Biochemist: The target is molybdenum-containing formylmethanofuran dehydrogenase 1 subunit C: MAEKKITLNMITCRTIQQGVGMEAGKTSQKYFDACTIMHMHPDDMKRLGVWKNTNVRVTSSAGSVIVKAVETREDLVPGLAHIPMGPWANRIVPAYTFSTGEPCFKGFPVDVEVAANERIMGAVEVLQDACGLLRK

The starting nanobody, numbered sequentially, is: ELQLVESGGGLVQAGGSLTVSCAASGFIFSDDILGWSRQAPGKERELVAAILPGDYTVYADTVKGRFTISRDNAKNTLYLQMNSLKPEDTAMYYCAKFNLEPPRRGAYWGQGTQVTVSG

Computed backbone of the complex, before any changes:
Amino acid sequence: MAEKKITLNMITCRTIQQGVGMEAGKTSQKYFDACTIMHMHPDDMKRLGVWKNTNVRVTSSAGSVIVKAVETREDLVPGLAHIPMGPWANRIVPAYTFSTGEPCFKGFPVDVEVAANERIMGAVEVLQDACGLLRK
Amino acid sequence: ELQLVESGGGLVQAGGSLTVSCAASGFIFSDDILGWSRQAPGKERELVAAILPGDYTVYADTVKGRFTISRDNAKNTLYLQMNSLKPEDTAMYYCAKFNLEPPRRGAYWGQGTQVTVSG
Repeated sequence: MAEKKITLNMITCRTIQQGVGMEAGKTSQKYFDACTIMHMHPDDMKRLGVWKNTNVRVTSSAGSVIVKAVETREDLVPGLAHIPMGPWANRIVPAYTFSTGEPCFKGFPVDVEVAANERIMGAVEVLQDACGLLRK
Repeated sequence: ELQLVESGGGLVQAGGSLTVSCAASGFIFSDDILGWSRQAPGKERELVAAILPGDYTVYADTVKGRFTISRDNAKNTLYLQMNSLKPEDTAMYYCAKFNLEPPRRGAYWGQGTQVTVSG
């Protein structure tokens, strides 16, 4: 029986290897494709009942973002998830999280739920949304 | 501490080109995002272009292929080259510096420079 919402520990990492698309071309589409994904363990995807390449809503204490769930077994264990560092990940990084001198932020809890019919924000759109929050 | 001062706005004919500049006084960190937004009368302010950490550029669909954002680190200056201008591009253009990562999460805005495109 699929759970409506599961809680995972999320990390986001500062690596030039977040996506070959980012390095191969600095176009907004390749950047978008590389940064709008959440790597999830297959066991967690089964718990949630989400198929690969299906959109999910990821919610932390800092807010919510829609990204595409991508299955990976490498470098993950059940309960751990990763969104490549960028505007979408940063939209939900809590204020208490620090990355001083480290390639990754300390992990933080997120709730994940299926959002199959919801749209992923474009790069300019997510930045504009975040700017509105910063001005408050 | 940080000040952003836009310049270079003016009146230009449709199809023409214009460059606006933003002089920054103060420090800009490597994880800061630099951008241009615009606000037309009666409309909400919209972000049209940004330079992300790693020098990746992103553009709103309405300006892609016509606008180019760039910066000159030696002069601490951000530019927006606007080509093939349309009357719809008429707006106050604002320079912005913001950061989405703690602990420097926050935003700074300039006073704006007016760009008017006549048909």

Structural biologist: All structures and binding effects here are computed, not measured.

Biochemist: What do p.Gly54Asp in CDR2 and p.Leu100Trp in CDR3 do?

Structural biologist: Predicted affinity falls sharply. Leu100 originally rests against target Pro87, Asn90 and Ala130, while Gly54 grazes target Lys26. The mutant has no reliable pose; tryptophan may be too bulky, but either mutation could be responsible.

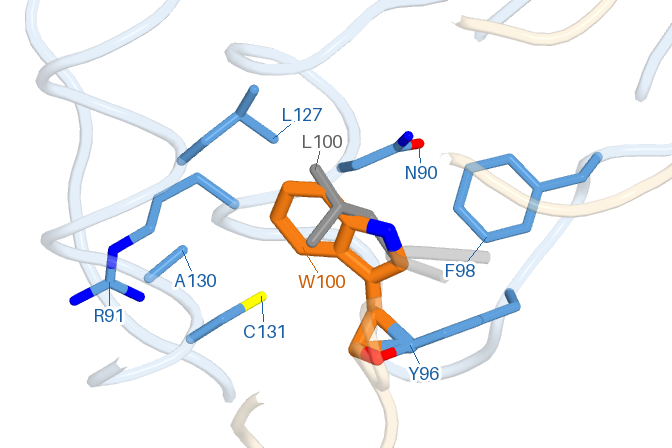
Binder p.Leu100Trp near target Asn90, Leu127 and Ala130, with the old side chain gray, the new orange and target residues blue. Each close-up shows one of several predicted models, with close polar atoms joined by dashes; only those that persist from model to model count as bonds in the text.

Biochemist: And p.Tyr56Val in CDR2 with p.Ala107Met in CDR3?

Structural biologist: The calculation favors the pair, which becomes the baseline. Valine keeps contact with target Tyr31 but loses Lys26. Methionine reaches target Cys131 where alanine had no steady partner, plausibly burying more nonpolar surface.

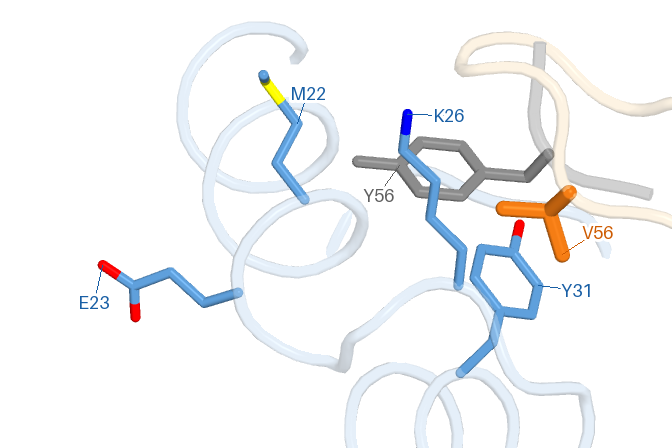
Binder p.Tyr56Val beside target Lys26 and Tyr31.

Biochemist: What about p.Leu52Phe, p.Asp55Gly and p.Val56Phe in CDR2, plus p.Glu101Gly in CDR3?

Structural biologist: They are strongly disfavored, with no dependable pose. Leu52 and Val56 both touch target Tyr31, so two phenylalanines might crowd it. Glycine also cannot keep Glu101's salt bridge to target Arg14.

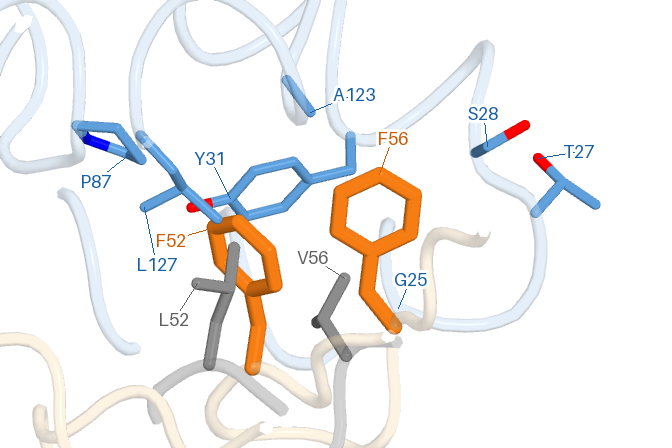
Binder p.Val56Phe and p.Leu52Phe with target Tyr31, Pro87 and Leu127.

Biochemist: How does p.Asp55Asn fare with CDR3's p.Phe98Leu, p.Asn99Val and p.Pro102Leu?

Structural biologist: Predicted affinity rises, and all four enter the baseline. Leu98 preserves hydrophobic contact with target Leu127 and Cys131, Val99 brushes that cysteine, and Asn55 has no steady partner. Position 102 trades target Val93 for Ala95. As the pose shifts, binder Arg105 moves a hydrogen bond from target Val93's backbone to Arg91's, despite the neighboring positive charge. No single mutation can be credited.

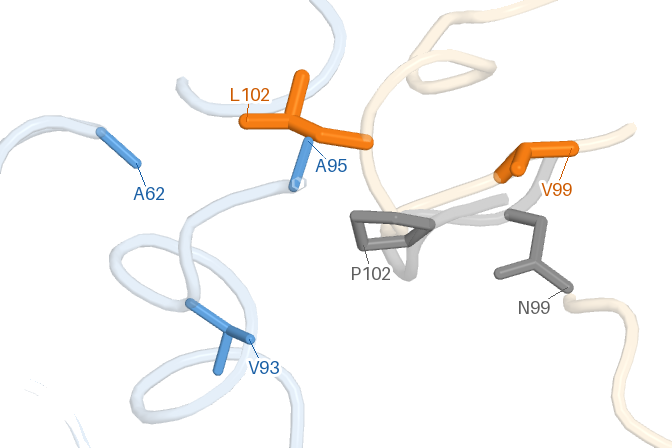
Binder p.Pro102Leu and p.Asn99Val near target Val93 and Ala95, with the old binder superimposed on the new pose.

Biochemist: Then p.Asn55Gly with p.Glu101Gly, p.Gly106Ser and p.Met107Ala in CDR3?

Structural biologist: The calculation heavily disfavors them. The salt bridge to target Arg14 disappears, binder Leu100 leaves target Pro87, and position 107 exchanges target Cys131 for Leu133. Contacts at 55 and 106 change little, so the lost charge pair is one plausible cause.

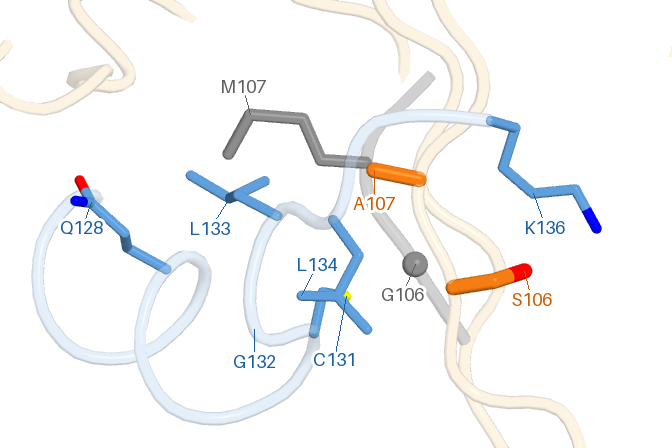
Binder p.Met107Ala and p.Gly106Ser beside target Cys131, Leu133 and Leu134.

Biochemist: What of p.Ile28Thr and p.Leu34Met in CDR1?

Structural biologist: Predicted affinity holds about level, so the baseline stays. Neither position steadily contacts the target. Elsewhere, binder Met107 gains target Leu133, and binder Asp31 loses its salt bridge to target Arg14.

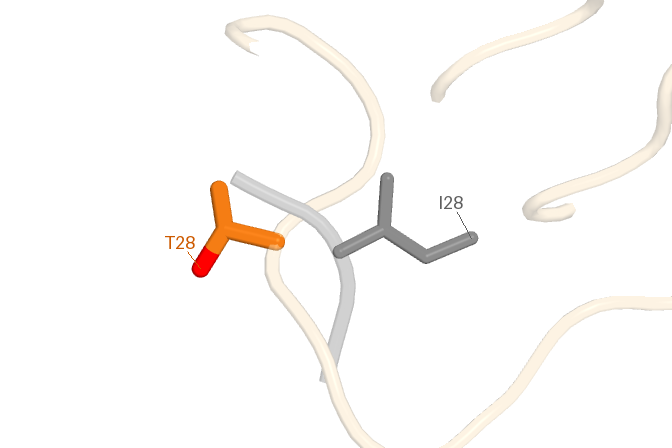
Binder p.Ile28Thr, with no target residue near enough to draw.

Biochemist: Suppose CDR2 takes p.Val56Tyr and p.Tyr59Phe, and CDR3 takes p.Gly106Met and p.Met107Ser?

Structural biologist: Predicted affinity drops steeply, and no trustworthy pose emerges. Serine may give up Met107's nonpolar contact with target Cys131, and methionine may not fit where Gly106 skims target Cys131 and Leu134.

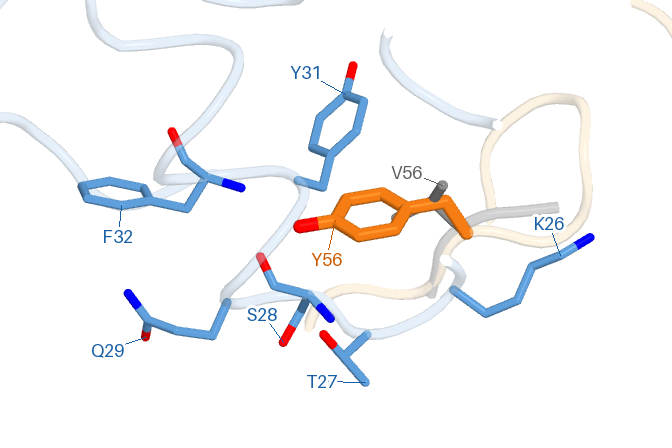
Binder p.Val56Tyr near target Ser28 and Tyr31, with the variant overlaid on the earlier pose.

Biochemist: And just p.Val56Tyr with p.Met107Ala?

Structural biologist: The calculation is essentially indifferent, and the baseline stands. Tyrosine touches target Met22, Lys26 and Tyr31, and alanine meets target Leu133, while binder Arg105 loses its hydrogen bond to target Arg91. These mutations undo the earlier favored pair, whose advantage apparently depends on context.

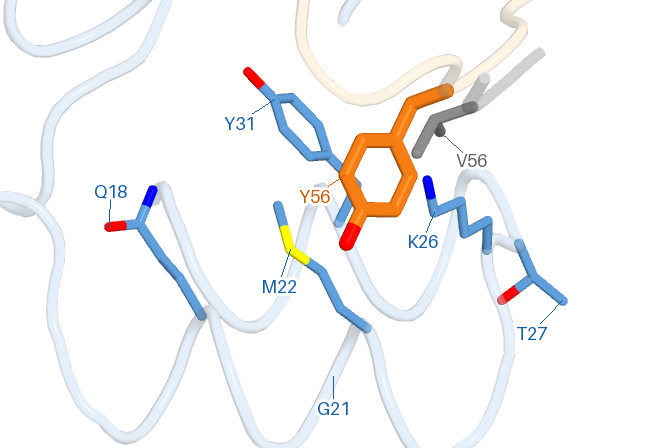
Binder p.Val56Tyr among target Met22, Lys26 and Tyr31.

Biochemist: What happens with p.Leu100Phe and p.Leu102Gln in CDR3?

Structural biologist: Predicted affinity falls a long way. Position 100 swaps target Pro87 for Cys131, and polar Gln102 only brushes target Ala95 and Tyr96. Binder Asp31 and Glu101 both lose salt bridges to target Arg14, perhaps because the ring displaces the loops.

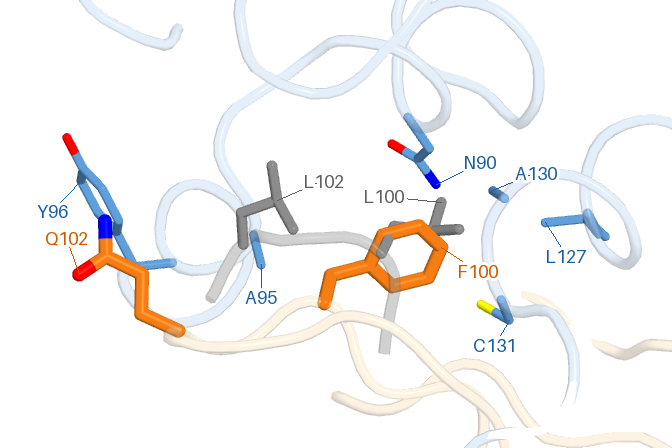
Binder p.Leu100Phe and p.Leu102Gln near target Asn90, Ala95 and Cys131, with the old binder superimposed on the new pose.

Biochemist: How about p.Leu98Phe, p.Leu102Ser, p.Arg105Gln and p.Gly106Ala, all in CDR3?

Structural biologist: That design is strongly disfavored. The pose moves, and positions 102, 105 and 106 lose steady contact. Arg105 had donated hydrogen bonds to the target backbone at Asn90 and Arg91, which the shorter glutamine may be unable to reach.

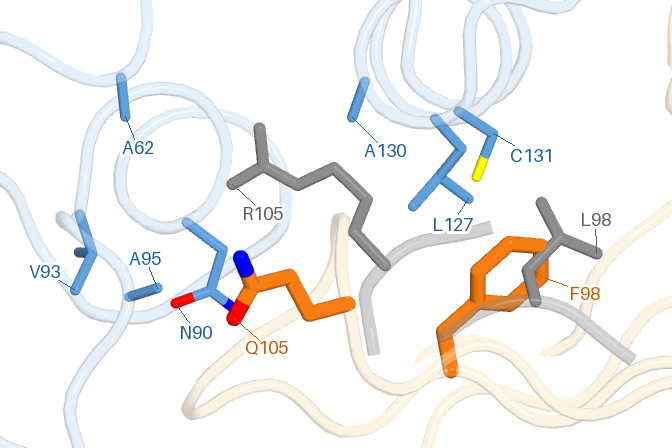
Binder p.Arg105Gln and p.Leu98Phe with target Asn90, Leu127 and Cys131.

Biochemist: And CDR1's p.Ile33Trp alongside p.Glu101Ser, p.Arg105Met and p.Met107Phe?

Structural biologist: Computed affinity plunges. Without a credible pose the cause is uncertain, but the side chains that bonded to target Arg14 and the Asn90 and Arg91 backbone are gone, and two large rings need room.

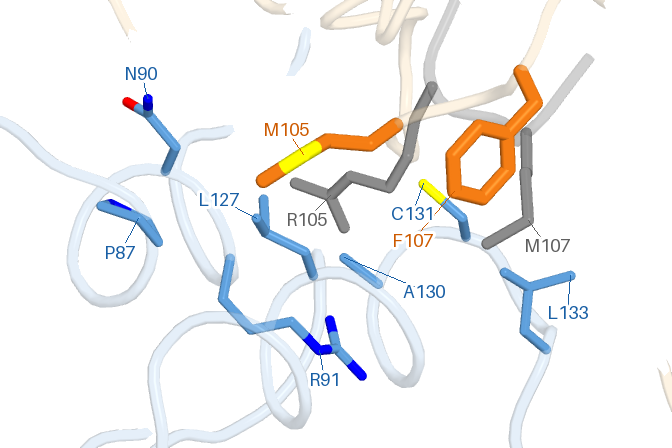
Binder p.Arg105Met and p.Met107Phe near target Asn90, Arg91 and Cys131.

Biochemist: What about p.Thr57Asn and p.Val58Leu in CDR2, with p.Leu100Tyr and p.Arg105Trp?

Structural biologist: The calculation strongly disfavors them and cannot place the binder reliably. Leu100 and Arg105 both contact target Asn90, so aromatic replacements may crowd that spot while sacrificing arginine's hydrogen bonds.

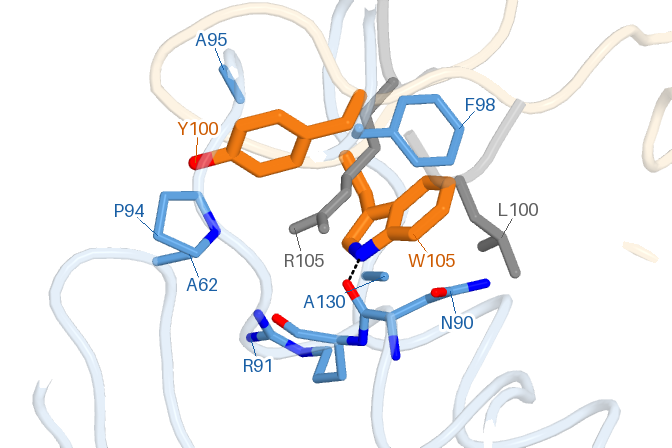
Binder p.Arg105Trp and p.Leu100Tyr around target Asn90, Arg91 and Ala130.

Biochemist: How do p.Leu98Phe and p.Glu101Ser fare together?

Structural biologist: Predicted affinity falls. In a shifted pose, binder Phe98 keeps target Cys131 but loses Leu127, and neutral serine cannot form the salt bridge to target Arg14. Either loss could matter.

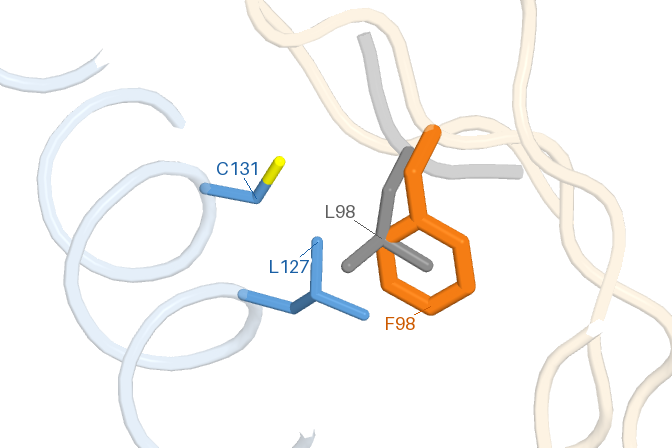
Binder p.Leu98Phe beside target Leu127 and Cys131.

Biochemist: What of p.Leu34Met, p.Val58Gly, p.Leu102Pro and p.Pro103Gly, spanning all three CDRs?

Structural biologist: Predicted affinity rises, making this the baseline. Pro102 returns to target Val93, both glycines touch the target only lightly, and Met34 has no steady partner. Binder Asp31 trades its salt bridge with target Arg14 for a hydrogen bond to Gln17. Binder Pro53 gains target Gln17 and binder Val56 gains target Ser28, though some packing is lost elsewhere. The glycines may let the loops settle differently, but no mutation is isolated.

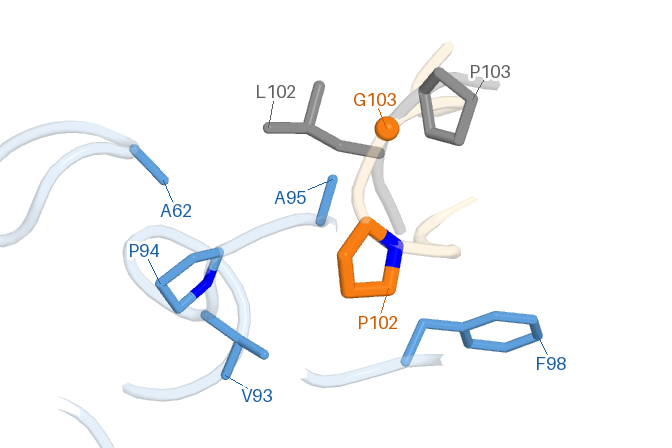
Binder p.Leu102Pro and p.Pro103Gly near target Val93, Ala95 and Phe98.

Biochemist: And p.Pro53Met in CDR2 with p.Leu100Gln?

Structural biologist: The pair is heavily disfavored. The binder shifts, position 53 loses target Gln17, and position 100 leaves target Asn90 and Leu127 for Phe98. A polar amide probably replaces leucine's hydrophobic packing poorly.

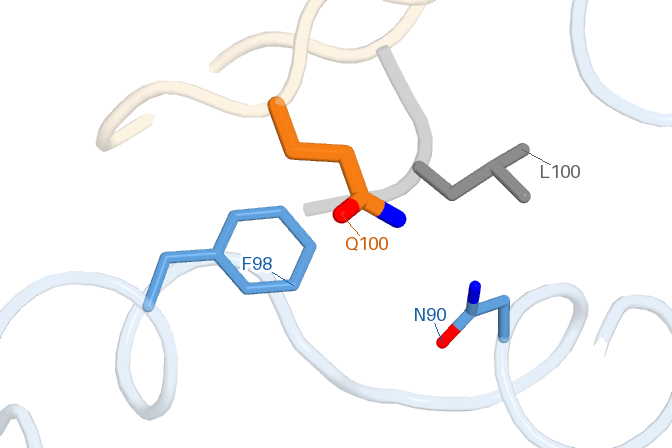
Binder p.Leu100Gln with target Asn90 and Phe98, the old binder overlaid on the new pose.

Biochemist: What about p.Asp31Arg in CDR1, p.Ala50Val and p.Pro53Gly in CDR2, and p.Leu100Arg?

Structural biologist: Predicted affinity falls greatly. In the altered pose, Val50 lies against target Val124 and Leu127, but positions 31 and 53 lose target Gln17, and Arg31 approaches target Arg14, probably causing repulsion. Position 100 gives up target Asn90 and Leu127, and binder Leu98 loses its packing too.

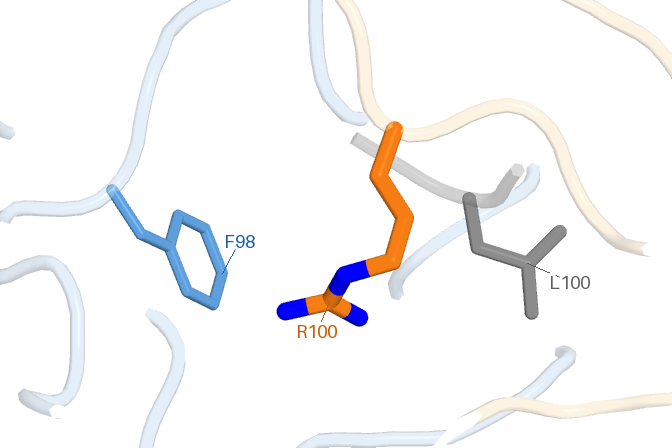
Binder p.Leu100Arg near target Phe98, with the old binder superimposed on the new pose.

Biochemist: Which design comes out best overall?

Structural biologist: The baseline that introduced Gly58 and Gly103. It has a confidently modelled interface and predicted affinity far above the start, carrying p.Leu34Met, p.Asp55Asn, p.Tyr56Val, p.Val58Gly, p.Phe98Leu, p.Asn99Val, p.Pro103Gly and p.Ala107Met.

Its sequence is: ELQLVESGGGLVQAGGSLTVSCAASGFIFSDDIMGWSRQAPGKERELVAAILPGNVTGYADTVKGRFTISRDNAKNTLYLQMNSLKPEDTAMYYCAKLVLEPGRRGMYWGQGTQVTVSG

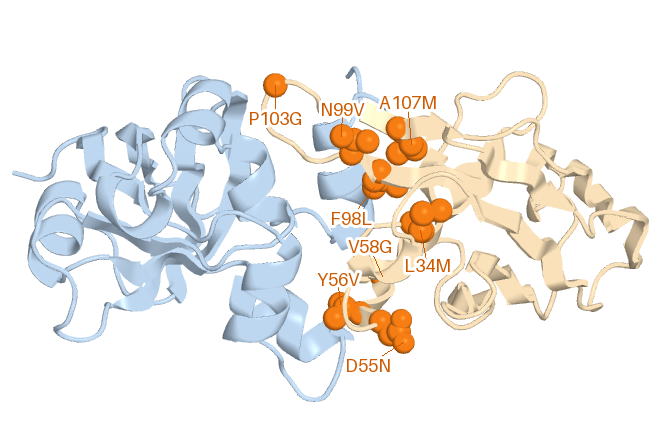
The final complex, with the target pale blue, the binder pale orange and side chains differing from the start as orange spheres.

Biochemist: So what does this target want from a binder?

Structural biologist: The predictions favor nonpolar side chains along the target's helical Val124, Leu127 and Cys131, supplied by framework Leu47 and CDR3's Leu98, Leu100 and Met107. They also favor Arg105, long enough to hydrogen-bond to the target backbone around Asn90. Binder Asp31 and Pro53 meet target Gln17, and Val56 covers target Ser28, Tyr31 and Phe32. Glutamate seems preferred at 101, although it finally rests on target Phe98 without its salt bridge.

There is some latitude: tyrosine at 56 with alanine at 107 is tolerated, and both proline and leucine at 102 appear in favored designs. The calculation disfavors every design putting an aromatic, polar or charged residue at 100, or replacing Glu101 or Arg105. Those mutations always come with others, so avoiding them is an inference from a consistent pattern.